Reading mutations in a minibinder against HypA

The binder covers a mostly helical surface of HypA, a hydrogenase nickel incorporation protein from Actinomycetota; the sequence shown may be a single domain. Charged and nonpolar side chains mingle along one helix, next to a second helix and the loop that follows it. The binder has 92 residues and meets this surface with its own second and third helices.

Target sequence: MHEAHTASDLVRTAGVVALDEGAERVVSLTVRVGSLSHIDPESLRHQIEWHAKGTVVEGARVEVETGPPFSVDEPDRHASEVVLVSVDVGS

Starting binder: QLPDFDEIADAALNGVDDSDGYLREFRRLGDLEDETVDALRARAAATDDPEEQRRLERLVRRVQRSAIRALRRLYRRYREVLRREREEARRQ

Here is the predicted structure of the unmutated complex.
Amino acid sequence: MHEAHTASDLVRTAGVVALDEGAERVVSLTVRVGSLSHIDPESLRHQIEWHAKGTVVEGARVEVETGPPFSVDEPDRHASEVVLVSVDVGS
Amino acid sequence: QLPDFDEIADAALNGVDDSDGYLREFRRLGDLEDETVDALRARAAATDDPEEQRRLERLVRRVQRSAIRALRRLYRRYREVLRREREEARRQ
């Protein structure tokens, strides 16, 4: 189960972005899960929410998207990855 | 002993020269933070003394603060690398 490690890194990344922006909290974050990553999106969302407790990410809306299916014509270079797409911060 | 995240970041900055280097150094520092926090929390769970429990939990927060500040340094270095690459691409 790799979701806990991935979730911790995503929360940590969002916290760094918020700190760099001078923000007091993260309002939402969007994560994309590559189709070949073997990561369950709902499990990842729950792990993010768990790791967010006590941090500036706590209470943030977590959007988890699935990347496109693997295609030899237009390979997704993130197919086996989990990518933080956006972080919205607030005051 | 608790890690010195500022010294670790200083050493890690040399490896932040592209996206792979950034991700590797970010993950390494984050893993060390997780290991440190886990060890402190295990000690807090093992003691019967409420004052020691609270003291150890305060150390956890100090470690977390120190680590995120250090990670911000890696993040800013990487943003500077991206900026320089963008400028170089415009010249070509």

All structures and outcomes here come from computer prediction, and none is measured. Each step mutates the best binder so far, called the parent, and only an improvement replaces it. Mutated residues belong to the binder, and the residues they contact belong to the target.

1. The mutation is phenylalanine 26 to leucine, in helix 2, where the ring rests against target Arg12 and Thr13. True or false: would this favor predicted binding? False; it strongly disfavors it. The model no longer places the binder reliably. Leucine may be too small to cover this stretch as an aromatic ring does.

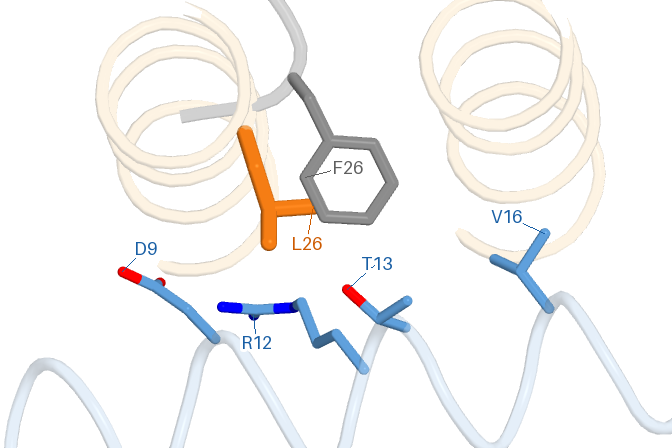
Phenylalanine 26 to leucine near target Asp9, Arg12, Thr13 and Val16, with the old side chain gray, the new one orange and target residues blue. Throughout, dashed lines are the polar contacts of just the one model drawn; only those that persist from model to model count as bonds in the text.

2. This step combines aspartate 34 to glutamate, leucine 71 to arginine and arginine 79 to lysine. Asp34 bonds to target Ser8 and Arg12, Leu71 leans on Arg12, and Arg79 pairs with Asp20. Is the predicted binder stronger, weaker or unchanged? Much weaker, with no dependable bound arrangement. A positive charge beside target Arg12 is a plausible cause, though the mutations are not separated here.

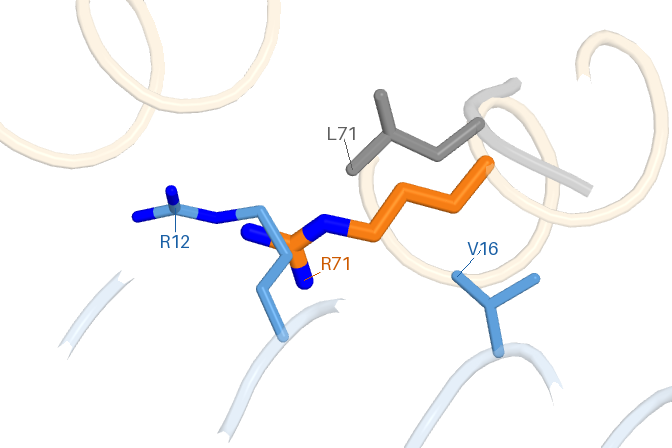
Leucine 71 to arginine, overlaid on the parent's pose, with target Arg12 and Val16.

3. Now arginine 79 to lysine comes alone, at the helix 3 salt bridge to target Asp20. Could you check whether HypA gains a stronger predicted partner? Yes, it does, and this becomes the parent. Lysine keeps the bridge, and binder Leu71 gains contact with Val16, perhaps through a closer fit. The loss in step 2 therefore probably comes from the other two mutations.

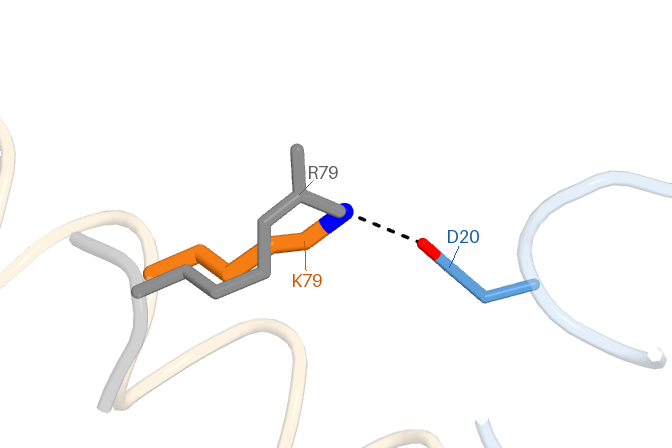
Arginine 79 to lysine with target Asp20.

4. The mutations are arginine 27 to lysine, glutamine 64 to arginine, serine 66 to glutamate and arginine 86 to glutamate. Arg27 pairs with target Asp9; the others, all in helix 3, make no lasting contact. True or false: would they favor predicted binding? True, and all are carried forward. Lys27 gives up the bridge, but Arg64 hydrogen-bonds to the backbone of Trp50, His51 and Lys53 and lies against His51 and Thr55. Arginine suits the exposed carbonyls at a helix end, which may explain the gain, although no variant isolates it.

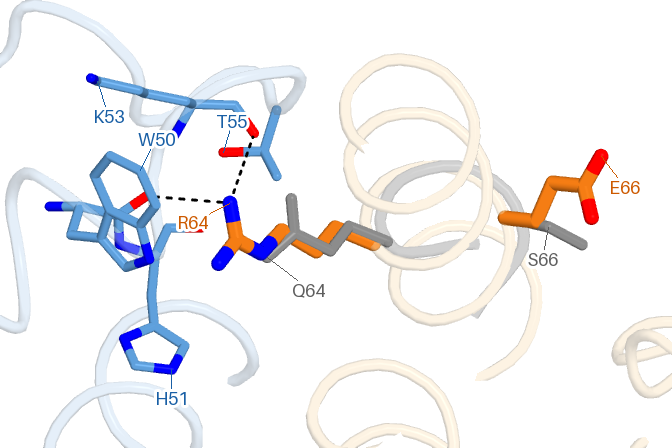
Glutamine 64 to arginine and serine 66 to glutamate, with the old binder overlaid on the new pose, near target Trp50, His51, Lys53 and Thr55.

5. Glutamine 1 to proline alters the binder's first residue, in a loop clear of the target. Where does the prediction fall: stronger, weaker or unchanged? Weaker, so the parent stays. Proline makes no contact either, and the interface offers no explanation.

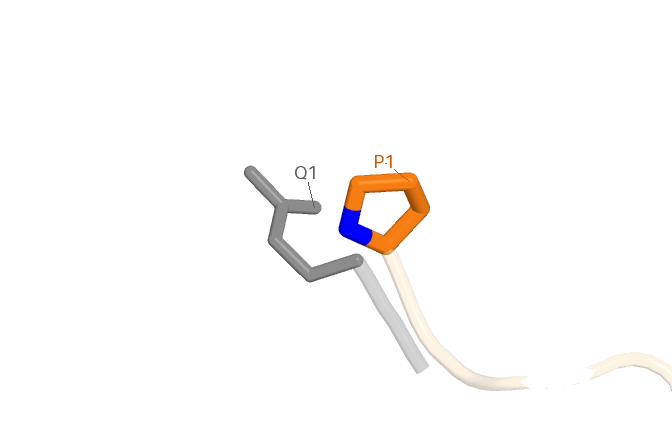
Glutamine 1 to proline, with no target residue close enough to draw.

6. Next come phenylalanine 26 to tryptophan, glutamate 33 to leucine, arginine 64 to asparagine and arginine 72 to valine. Phe26 and Glu33 touch target Arg12, the latter with a salt bridge; Arg64 holds the backbone around His51; Arg72 touches Leu19 and pairs with Asp20. Would you expect a stronger partner? No, the prediction is about equivalent, and the parent stays. Trp26 hydrogen-bonds to Asp9 and covers Arg12, Thr13 and Val16. Leu33 still touches Arg12, Asn64 meets Gly54 and Thr55, and Val72 meets Val16. The broader ring may offset the lost salt bridges and backbone bonds.

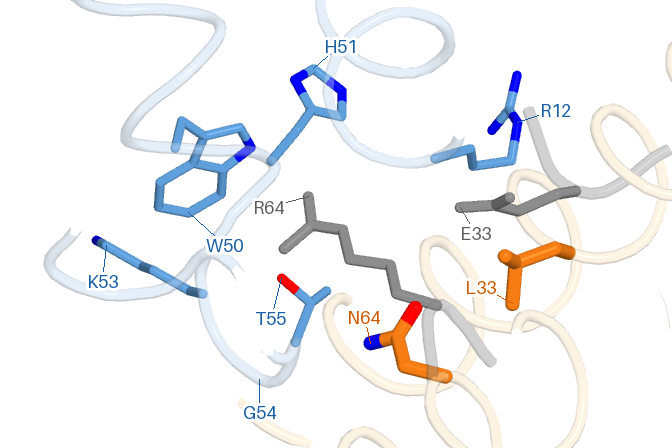
Arginine 64 to asparagine and glutamate 33 to leucine, with target Arg12, Trp50, His51, Lys53, Gly54 and Thr55.

7. Glutamine 53 to arginine changes a helix 3 residue that stays off the target. True or false: would predicted binding benefit? False; it suffers greatly. The new arginine also touches nothing on HypA, yet binder Arg41 and Arg64 lose their contacts with Trp50, and Arg61 leaves target Lys53. The effect appears indirect, and its cause is unclear.

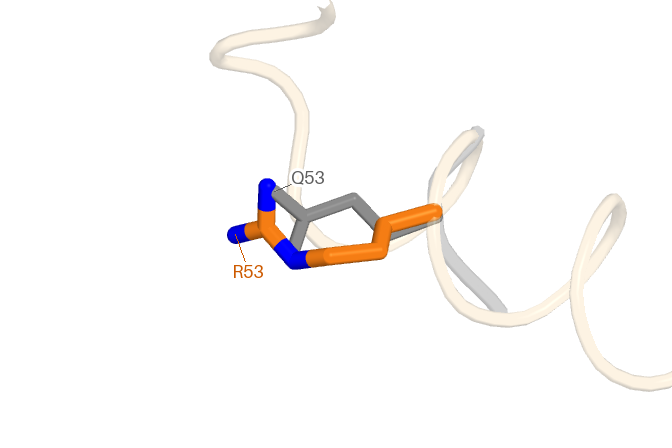
Glutamine 53 to arginine, with the old binder overlaid on the new pose and no target residue near enough to draw.

8. This step makes isoleucine 68 to leucine, tyrosine 75 to leucine and glutamate 80 to alanine, all in helix 3. Ile68 nestles among target Arg12, Gly15, Val16, Leu19 and Thr55; Tyr75 covers Val16 and Asp20; Glu80 has no regular partner. Is the predicted binder stronger, weaker or the same? Far weaker. Leu68 no longer reaches Arg12 or Thr55, and Leu75 keeps only Val16. Leucine branches differently from isoleucine and may fit this hollow less well, though the blame could be shared.

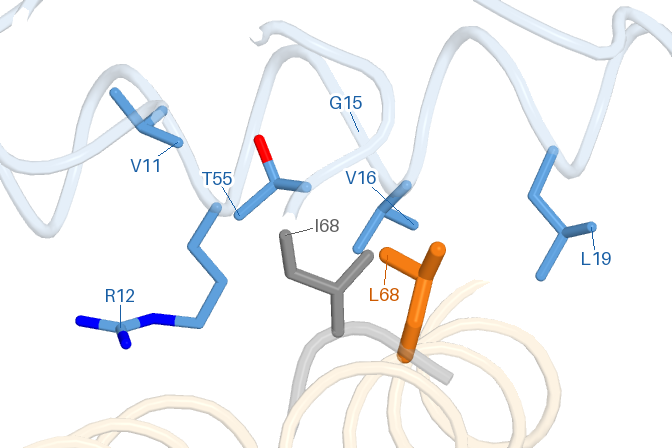
Isoleucine 68 to leucine with target Val11, Arg12, Gly15, Val16, Leu19 and Thr55.

9. The mutations are glycine 30 to tyrosine, aspartate 34 to glutamine and arginine 61 to asparagine. The backbone of Gly30 hydrogen-bonds to target Arg12; Asp34 engages His5, Ser8 and Arg12; Arg61 lies along Lys53 and Gly54. Can you tell whether this makes a stronger predicted partner? No, a much weaker one, whose placement is uncertain. Tyrosine may crowd the space that glycine leaves for target Arg12, and glutamine cannot supply the charge for a salt bridge.

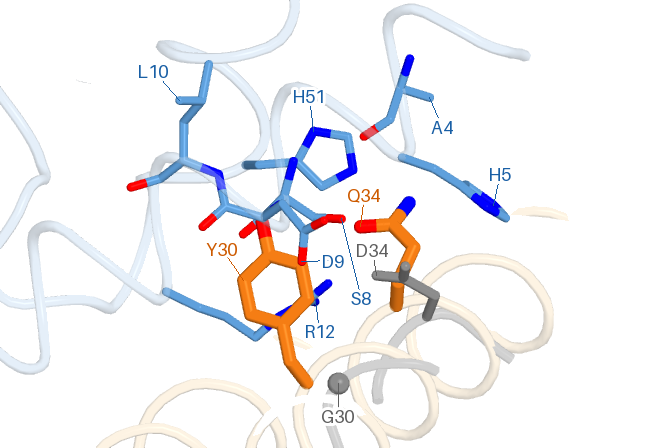
Glycine 30 to tyrosine and aspartate 34 to glutamine, overlaid on the parent's pose, near target His5, Ser8, Asp9, Arg12 and His51.

10. Here the changes are aspartate 34 to serine, arginine 64 to tyrosine, arginine 65 to lysine and lysine 79 to methionine. Asp34 pairs with target Arg12, Arg64 bonds to the backbone around His51, Arg65 to that of Gly54, and Lys79 pairs with Asp20. True or false: would predicted binding improve? False; it falls sharply. Ser34 only grazes Ser8 and Arg12, Tyr64 rests on Thr55, and Lys65 and Met79 lose touch. Removing polar anchors across the site probably adds up.

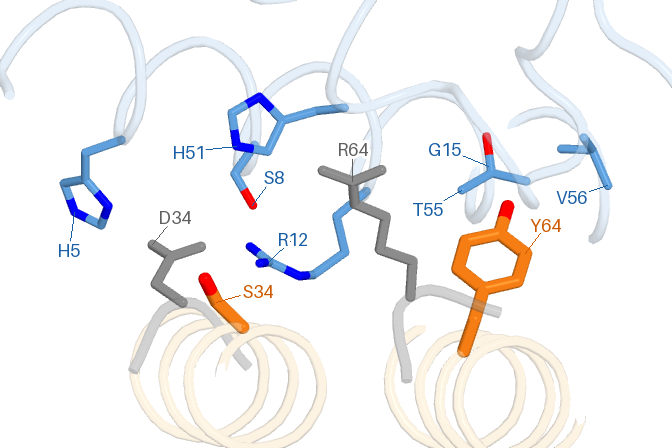
Arginine 64 to tyrosine and aspartate 34 to serine, near target His5, Ser8, Arg12, His51 and Thr55.

11. Leucine 71 to aspartate replaces a helix 3 side chain that lies against target Arg12. Which is predicted: a stronger binder, a weaker one or no change? A far weaker one. Asp71 forms a salt bridge with Arg12 and touches Val16, but binder Asp34 loses its own bridge to Arg12. The new acid may compete for the arginine while paying to shed water in a spot better suited to a nonpolar residue.

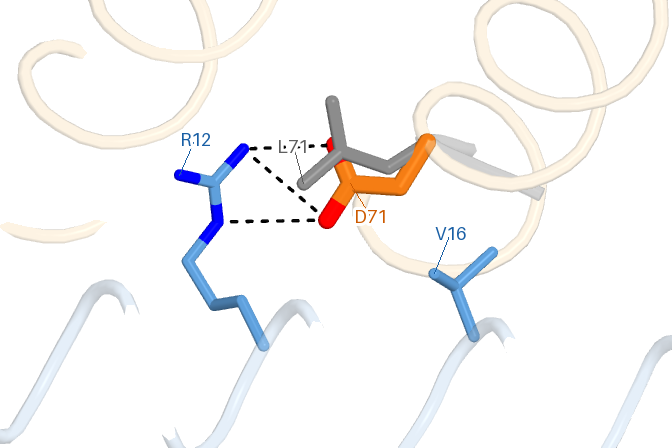
Leucine 71 to aspartate with target Arg12 and Val16.

12. This step joins aspartate 10 to phenylalanine, isoleucine 68 to leucine, leucine 71 to phenylalanine and tyrosine 75 to leucine. Asp10, in helix 1, is off the interface; the others line the target helix from Arg12 to Asp20. Would you predict a stronger partner? No, a much weaker one, and the model cannot settle on a complex. Reshaping neighboring side chains may spoil a close fit, even though the replacements are all nonpolar.

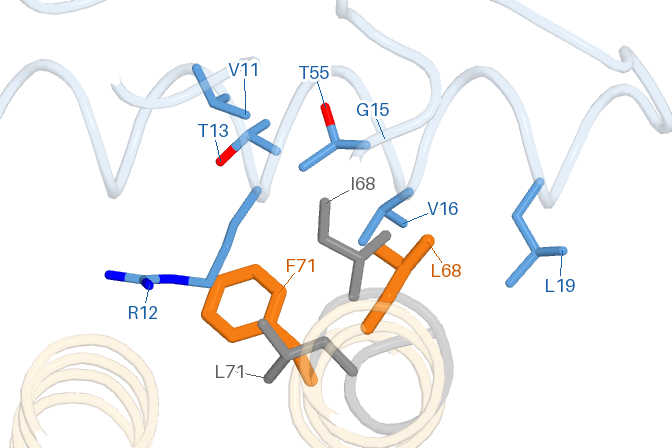
Isoleucine 68 to leucine and leucine 71 to phenylalanine, near target Arg12, Gly15, Val16, Leu19 and Thr55.

13. Tyrosine 75 to leucine now comes by itself, where the ring covers target Val16 and Asp20. True or false: would it favor predicted binding? False; binding is essentially unaffected, and the parent stays. Leucine touches the same residues, so the ring seems dispensable. Suspicion in steps 8 and 12 shifts toward the other mutations, notably the leucine at 68 that they share.

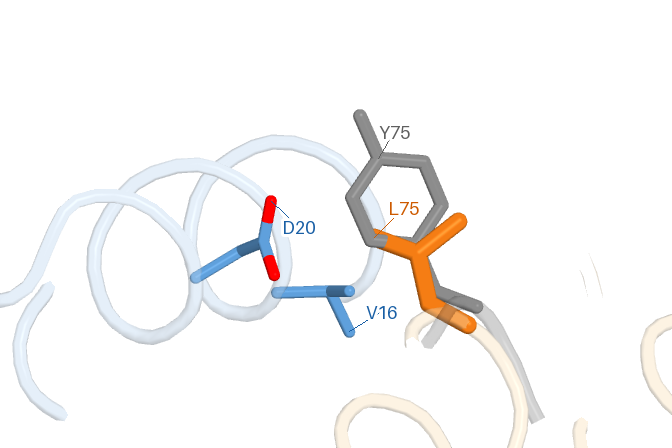
Tyrosine 75 to leucine with target Val16 and Asp20.

14. The mutations are aspartate 34 to asparagine, arginine 61 to glutamine and isoleucine 68 to phenylalanine. Asp34 bonds to target Ser8 and Arg12, Arg61 touches Lys53 and Gly54, and Ile68 fills the hollow by Gly15. Does the prediction come out stronger, weaker or level? Much weaker. Asn34 keeps hydrogen bonds but has no charge, Gln61 just brushes Gly54, and Phe68 touches only Gly15 and Val56. Lost charge pairing and an oversized ring are both plausible causes.

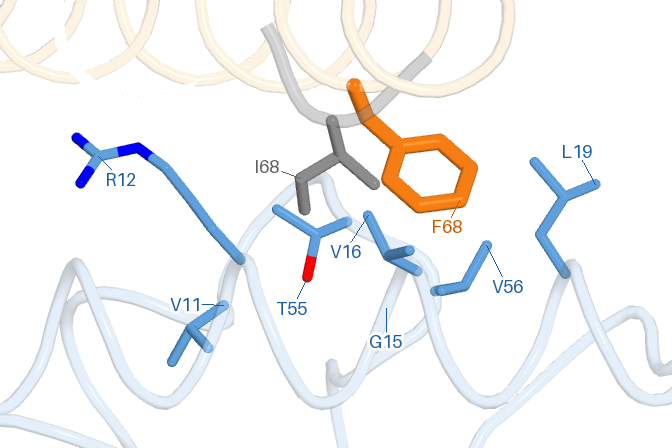
Isoleucine 68 to phenylalanine near target Arg12, Gly15, Val16, Leu19, Thr55 and Val56.

15. Arginine 65 to lysine changes the helix 3 residue that hydrogen-bonds to the backbone of target Gly54. Could you judge whether the predicted partner is stronger? No, it is far weaker. Lysine keeps the charge but loses the contact, perhaps lacking arginine's reach. That explanation is incomplete, since step 6 loses the same bond without an overall drop.

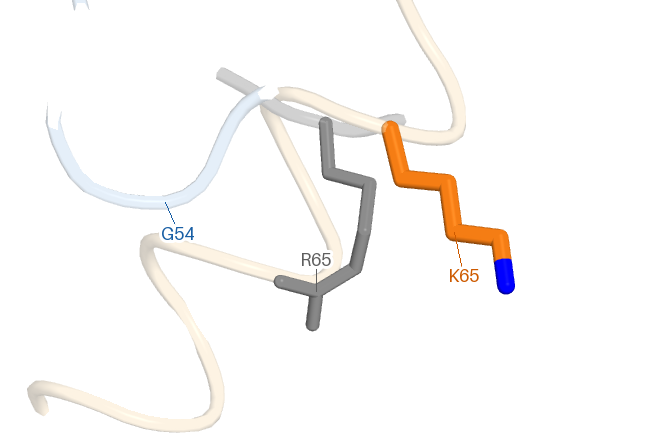
Arginine 65 to lysine with target Gly54.

16. This step brings asparagine 14 to aspartate, arginine 41 to tyrosine and arginine 76 to lysine. Asn14, in helix 1, has no target partner; Arg41, in helix 2, lies against Trp50; Arg76 pairs with Asp20. True or false: would they favor predicted binding? True, and the variant becomes the parent. Tyr41 stays against Trp50, while Lys76 only skims Asp20. Binder Asp34 gains a hydrogen bond to His5, and Arg65 loses its bond to Gly54. An aromatic ring may suit the tryptophan better, but the credit belongs to the set.

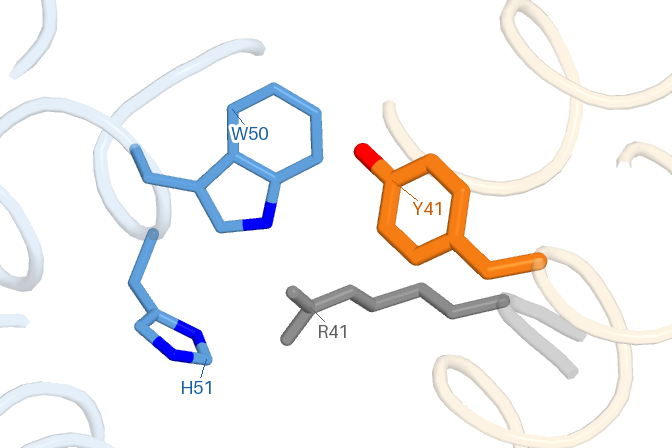
Arginine 41 to tyrosine with target Trp50 and His51.

17. The changes are lysine 27 to tyrosine, aspartate 31 to threonine, arginine 64 to leucine and arginine 69 to glutamine. Lys27 and Asp31 graze target His5, Arg69 grazes Leu19, and Arg64 bonds to the backbone around His51. Is the predicted result stronger, weaker or unchanged? Weaker. Tyr27 meets Asp9, Thr31 makes no contact, and Gln69 still brushes Leu19. Leu64 touches Gly54 and Thr55 but cannot replace the hydrogen bonds, a loss that may go uncompensated here.

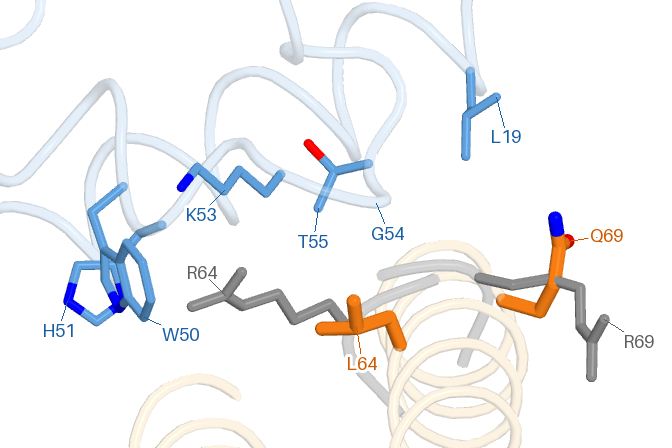
Arginine 64 to leucine and arginine 69 to glutamine, near target Leu19, Trp50, His51, Lys53, Gly54 and Thr55.

18. The mutations are glycine 30 to aspartate, aspartate 31 to glutamate, isoleucine 68 to valine and arginine 69 to leucine. Gly30 bonds to target Arg12 through its backbone, Ile68 fills the hollow by Gly15, and Asp31 and Arg69 lightly touch His5 and Leu19, respectively. Would you expect a stronger partner? No, the prediction is far weaker, with no trustworthy placement. A side chain at 30 may obstruct target Arg12, and valine may underfill the hollow.

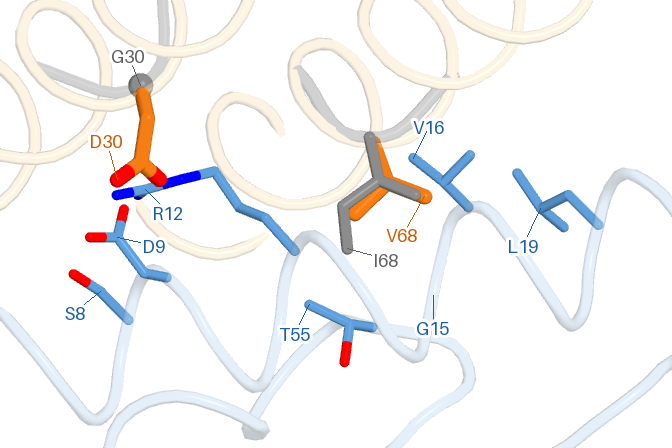
Isoleucine 68 to valine and glycine 30 to aspartate, overlaid on the parent's pose, near target Ser8, Asp9, Arg12, Gly15, Val16 and Leu19.

The best design comes from step 16 and carries the mutations of steps 3, 4 and 16. It is predicted to bind far better than the starting binder, with a confidently modelled interface.

Final binder: QLPDFDEIADAALDGVDDSDGYLREFKRLGDLEDETVDALYARAAATDDPEEQRRLERLVRRVRREAIRALRRLYKRYKEVLRREEEEARRQ

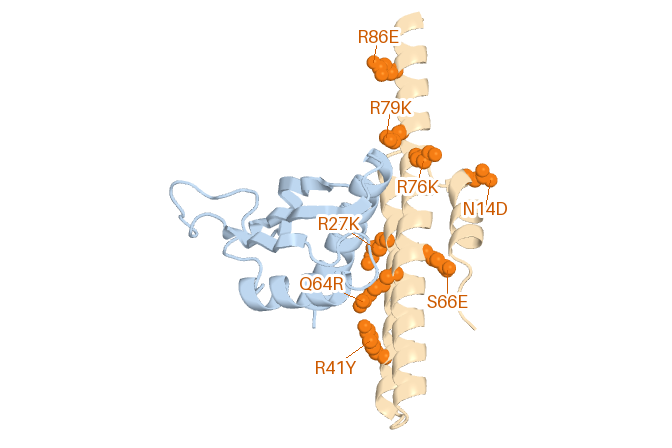
The whole final complex, with the target pale blue, the binder pale orange and side chains that differ from the start as orange spheres.

The predictions favor a binder that encloses target Arg12: an aromatic ring at 26, glycine at 30, acids at 33 and 34, and leucine at 71. Every variant replacing binder Gly30, Asp34 or Ile68 fares far worse, though always alongside other mutations. Isoleucine at 68 appears to suit the hollow among target Gly15, Val16, Leu19 and Thr55, while position 75 accepts tyrosine or leucine.

At the edges, the favored design pairs binder Arg72 and Lys79 with target Asp20, sets Tyr41 against Trp50, pairs Arg61 with Glu58, and offers Arg64 to the backbone around His51. Some of these contacts seem exchangeable, as step 6 suggests. The predictions argue against shrinking Phe26 to leucine, putting a charge at 71 or swapping Arg65 for lysine, and against assuming that a mutation away from the interface is harmless.